The target, a GFA family protein from Pseudomonadota: MRYEGGCLCRTVRYVSDAAPINERICHCRLCQRAIGASFNARLLFRIEDVSIEGPVRTYNSSQSLKRGFCPECGTTLFSMRESAGVMGITAGSLDDPGLFKPADHIWTSSRQPWLCLSDGLTEYPEAP

The starting binder, a 123-residue nanobody: QVQLQESGGGLVQAGGSLRLSCTTSGLTSKEPDMSWFRQAPGEEREFVGAIDWSEGITDYADSVKGRFTISRDNAKNTFYLQMNSLKTEDTAVYYCAAEDPLLRKGGEPVVYWGQGTQVTVSS

Here is the predicted structure of the unmutated complex.
């Protein structure tokens, strides 16, 4: 499986030929604010498995968590825990959105109240 | 008022085990990012390990991987460091730290520290 994607303006591009560690939808309020969307759908990879090119900028969301985005167009591309060696690629930045196959929802206790989940996936009110 | 209190430190023989606890109160987040640091005399404070609040992803310094395990009990607001196969090099004051990812002061994340607990590993 080959995962390719990037930002809206295409100046930042990524590729991975590895299988993701997991695929997940997070409804926590931090994720909602950080990406400006109702949830964060993302694929978790080992950092070493993802090649990223282009002028990415990061913001320290916490001491251990960075969020990467394109400074030209604003697209949020990843969240990264460098010391843990993992990064989450935003599913919305994939060239082929059909490659994202989530296994579960986490933090559904913070789910946007208008959003109805009917996909049959496992739901965790908070962390899994 | 945010309070972090470490406990469980003490004297232990090399090769032994010890479990540290960090009890939290007053945090605005229910499950902050929690981490352990340590400081030996005359040295800089060094990262030991962390656990994130959202997914429970753990991370450890290379010097402790495979020997130390971080866990938490949300019902007790308690965060643990299980230390196995202890070495004399692990002798230090151990600190827990908590970060609420939704709080900033001057644009920087707010980190709260405990007062520390001494761990001494004898040969």
């Amino acid at each position: 499986m080959r995962y390719e994607g990037g930002c809206l303006c295409r100046t930042v591009r990524y590729v991975s030929d590895a299988a993701p560690i997991n695929e997940r939808i997070c409804h926590c309020r931090l994720c909602q604010r950080a990406i400006g969307a109702s949830f964060n759908a993302r694929l978790l990879f080992r950092i070493e498995d993802v090649s990223i090119e282009g002028p990415v900028r990061t913001y320290n969301s916490s001491q251990s968590l960075k969020r990467g985005f394109c400074p030209e167009c604003g697209t949020t591309l990843f969240s990264m825990r460098e010391s843990a060696g993992v990064m989450g690629i935003t599913a919305g930045s994939l060239d082929d959105p059909g490659l994202f196959k989530p296994a579960d929802h986490i933090w559904t206790s913070s789910r946007q109240p208008w959003l109805c989940l009917s996909d049959g996936l496992t739901e965790y009110p908070e962390a899994p | 008022q945010v309070q972090l209190q470490e406990s469980g430190g003490g004297l232990v023989q090399a090769g032994g085990s010890l479990r540290l606890s960090c009890t939290t109160s007053g945090l605005t987040s229910k499950e902050p990012d929690m981490s352990w640091f340590r400081q030996a005399p005359g040295e800089e404070r060094e990262f030991v390990g962390a656990i994130d609040w959202s997914e429970g992803i753990t991370d450890y310094a290379d010097s402790v991987k495979g020997r130390f395990t971080i866990s938490r009990d949300n019902a007790k607001n308690t965060f643990y460091l299980q230390m196995n196969s202890l070495k004399t090099e692990d002798t230090a004051v151990y600190y827990c730290a908590a970060e609420d990812p939704l709080l900033r002061k001057g644009g920087e994340p707010v980190v709260y520290w405990g007062q520390g607990t001494q761990v001494t590993v004898s040969s």

The site on the target had a largely nonpolar patch around Cys28, Leu30 and Trp107, a polar stretch from Tyr59 to Ser64, and positive charges at Arg24, Arg42 and Arg81. The starting nanobody met the patch with Trp53, Pro101 and Leu102, and the polar stretch mainly with Glu99 and Arg104. Its Asp33, Asp52 and Glu55 formed salt bridges with the target's arginines. Residues are numbered sequentially along each chain, not by an antibody scheme.

Each candidate was made from the current lead, the best design up to that point, and compared with it. All structures and outcomes here were computed, not measured.

## Candidate 1: W53F and S54M

Changing two CDR2 neighbors, W53F and S54M, was predicted to strengthen binding, and this candidate became the current lead. Phe53 lay against the target's Cys28, Leu30 and Trp107, as the tryptophan had, and added a backbone hydrogen bond to Trp107. Met54 kept the serine's backbone bond to that same residue while reaching the target's Cys26, Cys28 and Cys31. A long, nonpolar side chain plausibly suited this cysteine cluster, but the credit belongs to the pair.

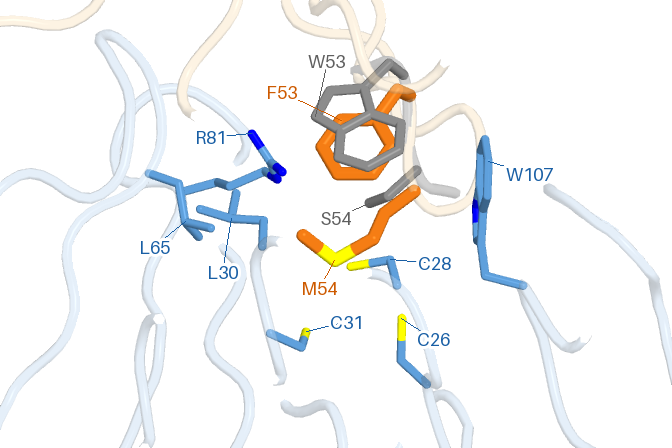
W53F and S54M, with old side chains in gray, new ones in orange, and target residues including Cys26, Cys28, Leu30, Cys31 and Trp107 in blue. Only one of the repeated predictions is pictured each time, with dashes for its possible hydrogen bonds; the description keeps to bonds found in a majority of the models.

## Candidate 2: P109R

P109R, in CDR3, left predicted affinity about the same and was not kept. Arginine rested against the target's Ser62 just as proline had, and the binder's Ile57 gained contact with the target's Arg81. The new charge found no partner, which may be why it made little difference.

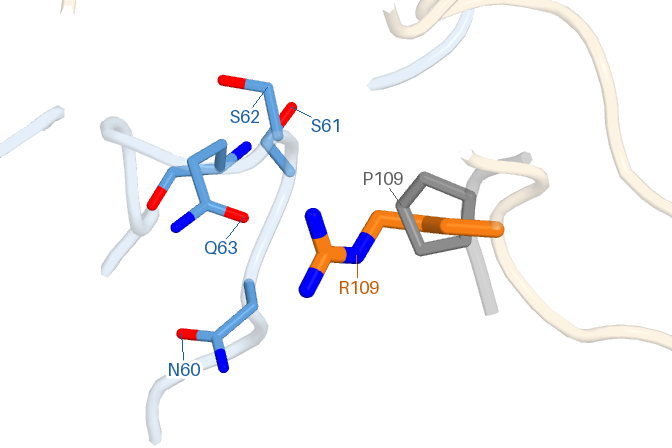
P109R beside the target's Asn60, Ser61, Ser62 and Gln63.

## Candidate 3: T58S

With T58S in CDR2, the candidate scored about level with the current lead, which stayed in place. Threonine had only grazed the target's Ala84, and serine made no lasting contact, so the missing methyl group had probably contributed little.

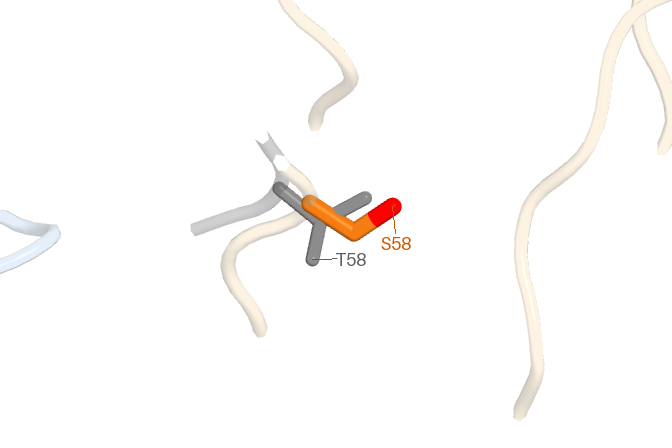
T58S, with no target residue near enough to be drawn.

## Candidate 4: I57V and T58A

Trimming two CDR2 side chains with I57V and T58A was computed to be roughly neutral, and neither change was carried forward. Ile57 had brushed the target's Leu44, Arg81, Ala84 and Val86, and Thr58 had brushed Ala84. The shorter replacements had no stable contacts, but there had apparently been little to lose.

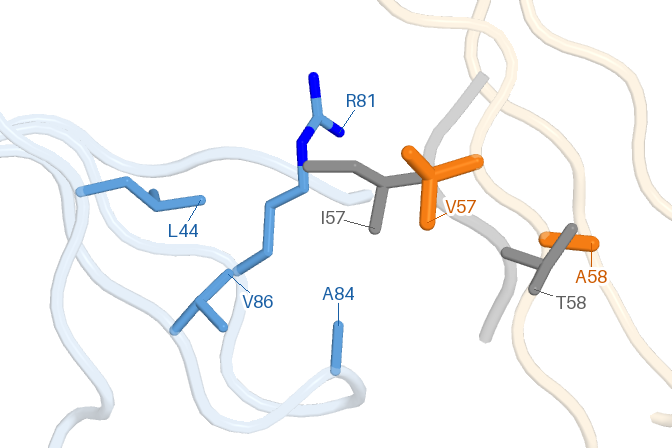
I57V and T58A with the target's Leu44, Arg81, Ala84 and Val86.

## Candidate 5: D33L

Predicted affinity decreased with D33L in CDR1, so the aspartate stayed. Asp33 had formed a hydrogen bond with the target's Ser62 and a salt bridge with its Arg81. Leucine's side chain could do neither and leaned on the target's Ser64 instead, while the binder's Met54 lost touch with Cys31. These polar surroundings seemed a poor home for a hydrocarbon.

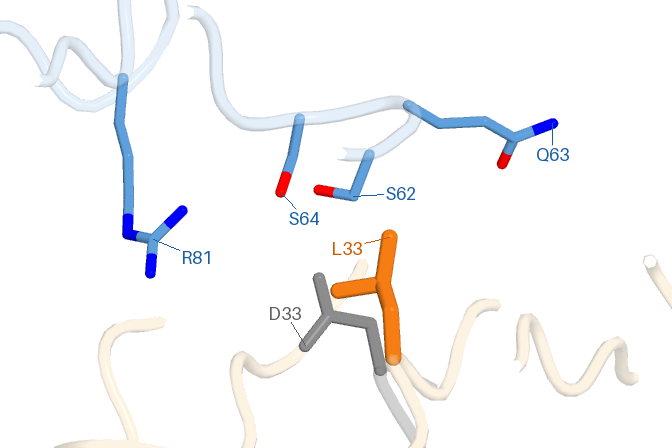
D33L among the target's Ser62, Gln63, Ser64 and Arg81.

## Candidate 6: F53L and E55I

The CDR2 pair F53L and E55I scored below the current lead and was dropped. Where Phe53 had sat against the nonpolar patch, Leu53 only skimmed the target's Trp107 and Ala127. Ile55 touched the target's Arg81 but gave up the glutamate's salt bridges to Arg24 and Arg42. The binder also lost a salt bridge from its Lys30 to Glu126, and the contacts from its Asp59 to Ser83. Removing the ring, the charge or both could account for the result.

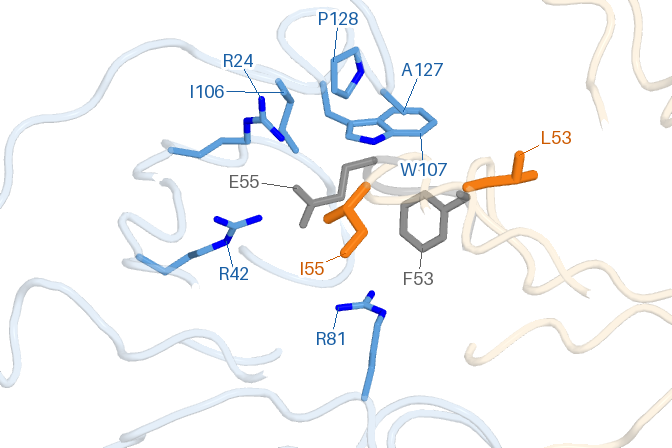
F53L and E55I with target residues including Arg24, Arg42, Arg81, Trp107 and Ala127.

## Candidate 7: G107W

G107W, in the binder's CDR3, was computed to be unfavorable, and glycine was retained. Both residues made only glancing contact with the target's Tyr59, so the contacts did not explain the outcome. Glycine allows backbone shapes that other residues resist, and the loop may have relied on that freedom.

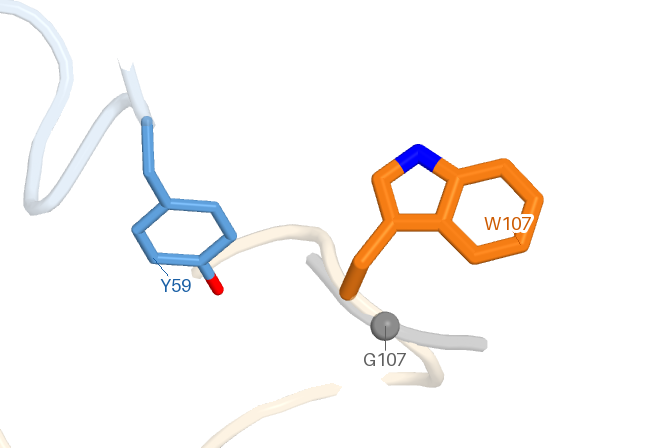
The binder's G107W change near the target's Tyr59.

## Candidate 8: D33K

Reversing a CDR1 charge with D33K was predicted to weaken binding greatly, and the current lead held. Lysine touched the target's Ser64, but the hydrogen bond to Ser62 and the salt bridge to Arg81 were gone. The binder's Phe53 also came away from Cys28 and Leu30, and its Lys30 from Glu126. New contacts, including a salt bridge from the binder's Glu55 to Arg81, did not compensate. Repulsion from Arg81 could explain why lysine fared worse than leucine.

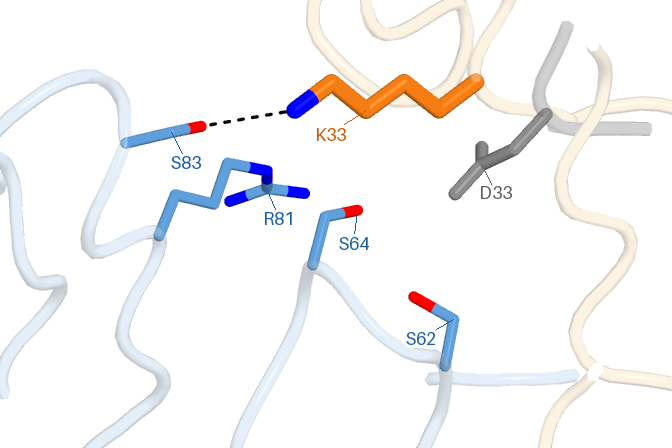
D33K alongside the target's Ser62, Ser64, Arg81 and Ser83.

## Candidate 9: R104S and G107A

When R104S and G107A were combined in CDR3, predicted affinity decreased, and both were discarded. Arg104 had donated a hydrogen bond to the backbone of the target's Ser61, and Gly107 had grazed Tyr59. Neither replacement held a contact, although the binder's Asn74 gained a hydrogen bond to Glu126. Serine was probably too short to stand in for arginine, but losing the glycine may also have mattered.

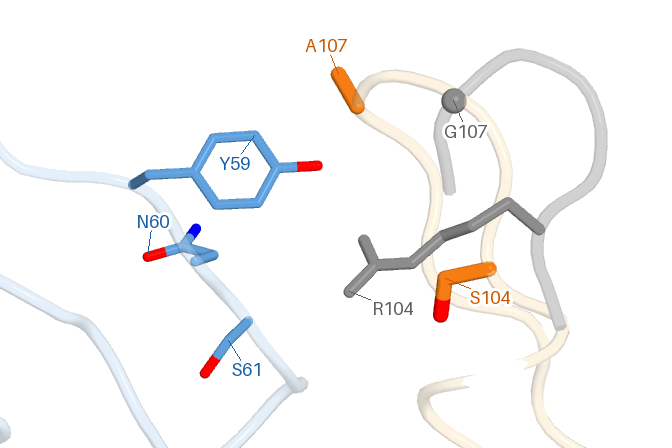
R104S and G107A with the target's Tyr59, Asn60 and Ser61.

## Candidate 10: D59Y and L102A

D59Y in CDR2 and L102A in CDR3 together left predicted affinity essentially unchanged, and were not adopted. The binder's Asp59 had touched the target's Ser83 and Ala84, with a hydrogen bond to Ser83. Tyrosine lay against both of these and Arg81, and hydrogen-bonded to Ser64 and Arg81 instead. Meanwhile, Ala102 lost the leucine's contacts with the target's Arg29 and Leu30. A gain may have canceled a loss, but neither change was tested alone.

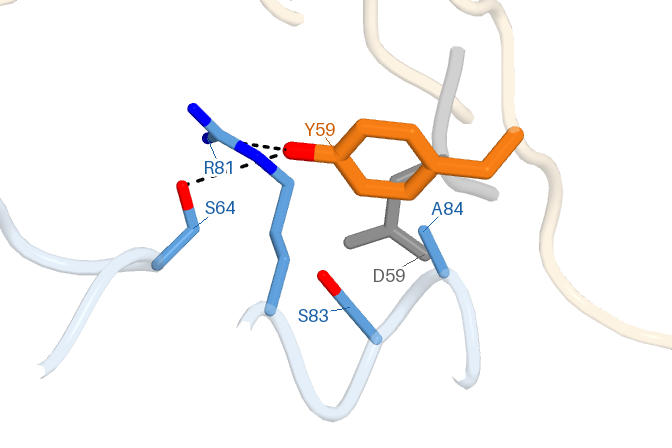
D59Y with the target's Ser64, Arg81, Ser83 and Ala84.

## Candidate 11: L102I

The CDR3 change L102I was predicted to weaken binding, so leucine remained. Leu102 had nestled against the target's Arg29 and Leu30, whereas isoleucine only just reached Arg33. The binder's Pro101 also lost its contact with Leu30. Isoleucine branches closer to the backbone and may have disturbed its neighbor, whose contact had survived in the candidate carrying alanine.

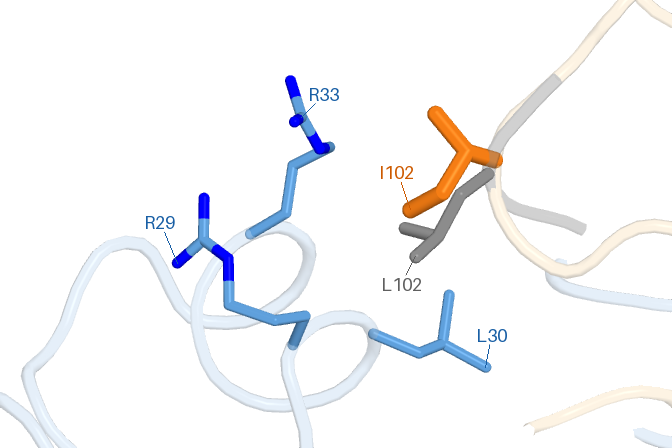
L102I next to the target's Arg29, Leu30 and Arg33.

## Candidate 12: I57Y

With I57Y in CDR2, predicted affinity increased greatly, making this the current lead. Isoleucine had merely brushed the target, but tyrosine settled against its Arg81 and Ala84. Elsewhere, the binder gained hydrogen bonds from its Asn74 to Glu126 and from its Arg104 to the Asn60 backbone, and lost the one from its Asp59 to Ser83. Aromatic rings pair well with arginine's flat, charged end, and tyrosine probably spanned a gap that isoleucine and valine had both left open.

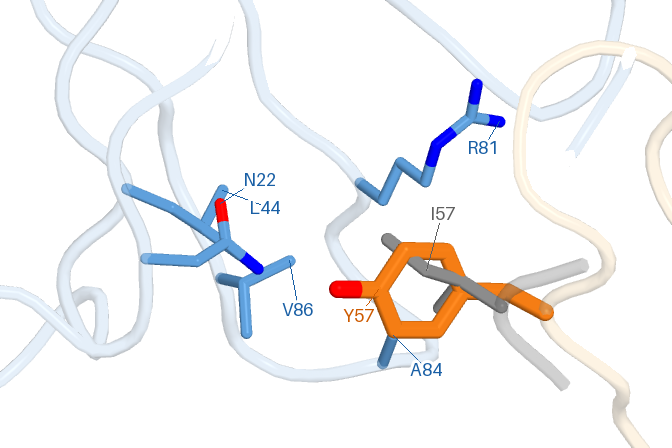
I57Y with the target's Asn22, Leu44, Arg81, Ala84 and Val86.

## Candidate 13: E31T and D33L

Pairing E31T with D33L in CDR1 gave a candidate that scored far below the current lead and was set aside. Glu31 had contacted the target's Cys28, Arg29 and Trp107 and hydrogen-bonded to the backbone of Arg29 and Leu30. Threonine kept only the Trp107 contact. Leu33 touched the target's Gln63 and Ser64 but lacked the hydrogen bond that Asp33 by then made to Ser64. The binder's Phe53 slipped off Cys28 and Leu30, and its Asp52 no longer pressed against Arg81. D33L alone had been unfavorable in an earlier lead, and shortening Glu31 likely added to the cost.

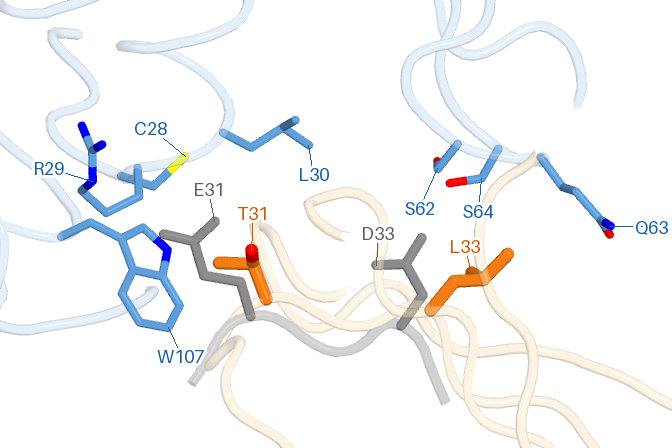
E31T and D33L with target residues including Cys28, Arg29, Leu30, Ser64 and Trp107.

## Candidate 14: P32N

P32N, in CDR1, was computed to be favorable, and the candidate took over as the current lead. Neither proline nor asparagine held any contact with the target, so direct contacts offered no explanation. Nearby, the binder's Lys30 came to rest on the target's Trp107, while farther off its Arg104 lost the bond to Asn60. Replacing a rigid proline may have let CDR1 sit more comfortably.

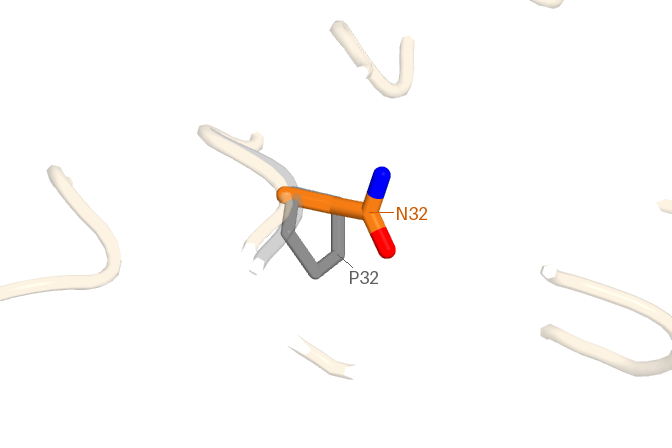
P32N, with no target residue close enough to appear.

## Candidate 15: M54T and R104W

M54T in CDR2 and R104W in CDR3 were together predicted to weaken binding, and neither was kept. Thr54 preserved the backbone bond to the target's Trp107 and added a hydrogen bond to Arg81, but lost methionine's contacts with Cys26 and Cys31. Trp104 only skimmed the target's Asn60 and Ser61, where arginine had hydrogen-bonded to Tyr59 and the Ser61 backbone. Either loss might have outweighed the gains, which included a backbone bond from the binder's Leu102 to Arg33.

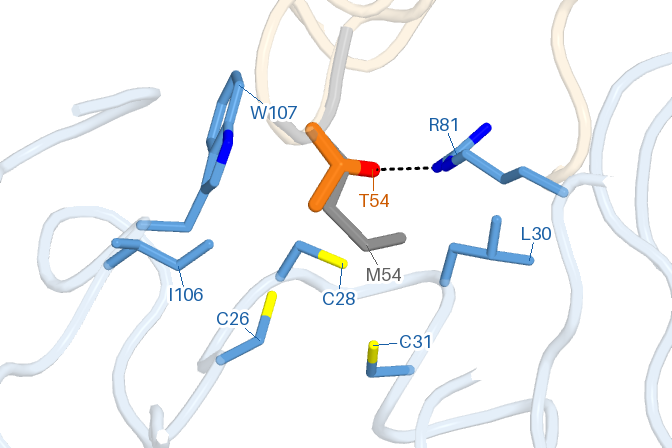
M54T with target residues including Cys26, Cys31, Arg81 and Trp107.

## Candidate 16: F53V

Predicted affinity decreased sharply with F53V in CDR2, so phenylalanine stayed. Its ring had spanned the target's Cys28, Leu30 and Trp107, while valine reached only Trp107. Among other shifts, the binder's Met54 lost contact with Cys31 and its Leu102 with Arg29. Taken with the earlier leucine candidate, this suggested that the patch needed a broad aromatic face.

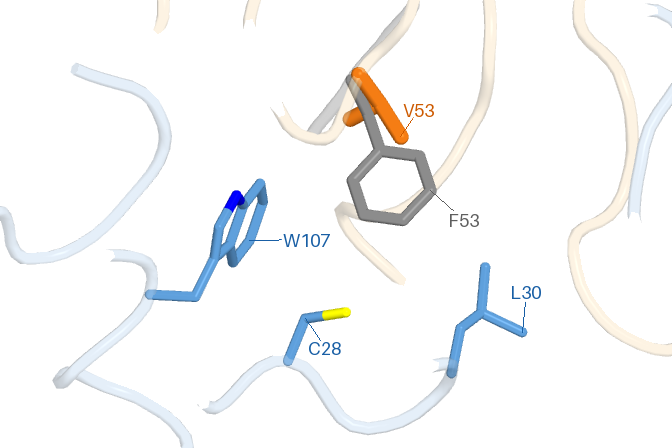
F53V beside the target's Cys28, Leu30 and Trp107.

## The resulting design

Candidate 14 was the best overall, carrying P32N, W53F, S54M and I57Y: QVQLQESGGGLVQAGGSLRLSCTTSGLTSKENDMSWFRQAPGEEREFVGAIDFMEGYTDYADSVKGRFTISRDNAKNTFYLQMNSLKTEDTAVYYCAAEDPLLRKGGEPVVYWGQGTQVTVSS

It scored far above the starting nanobody, and its interface was predicted with confidence.

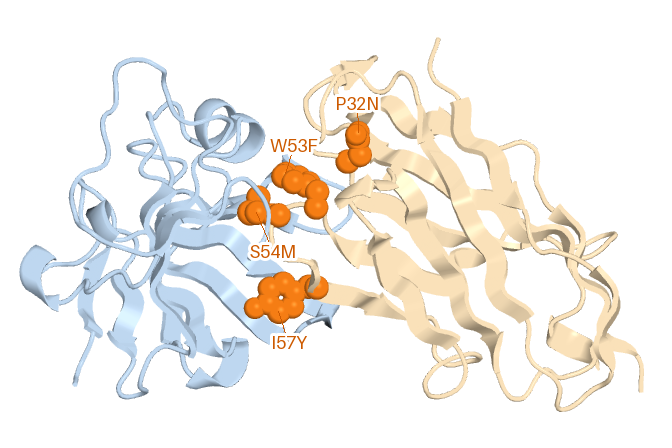
The whole final complex, with the target in pale blue, the binder in pale orange, and side chains that differ from the start as orange spheres.

## What this target wants

The predictions favored a binder that covers the target's nonpolar patch with phenylalanine at position 53 and leucine at 102, and reaches its cysteines with methionine at 54, though that position was never changed alone. The clearest single gain came from tyrosine at binder position 57, lying against the target's Arg81 and Ala84.

Around that core, the favored designs were acidic: the binder's Asp52 and Glu55 paired with target arginines, its Glu31 bonded to the backbone of Arg29 and Leu30, and its Asp33 bonded to a serine in the polar stretch. The binder's Glu99 and Arg104 supplied further hydrogen bonds along that stretch. Loop shape seemed to count too, with asparagine preferred over proline at binder position 32, and glycine preferred at 107.

Binder positions 58 and 109 tolerated the changes tried. The predictions argued against a nonpolar or, especially, a positive side chain at 33, a smaller aliphatic one at 53, isoleucine at 102 and bulk at 107. On the weaker evidence of paired changes, they also favored leaving the binder's Glu31, Glu55 and Arg104 in place.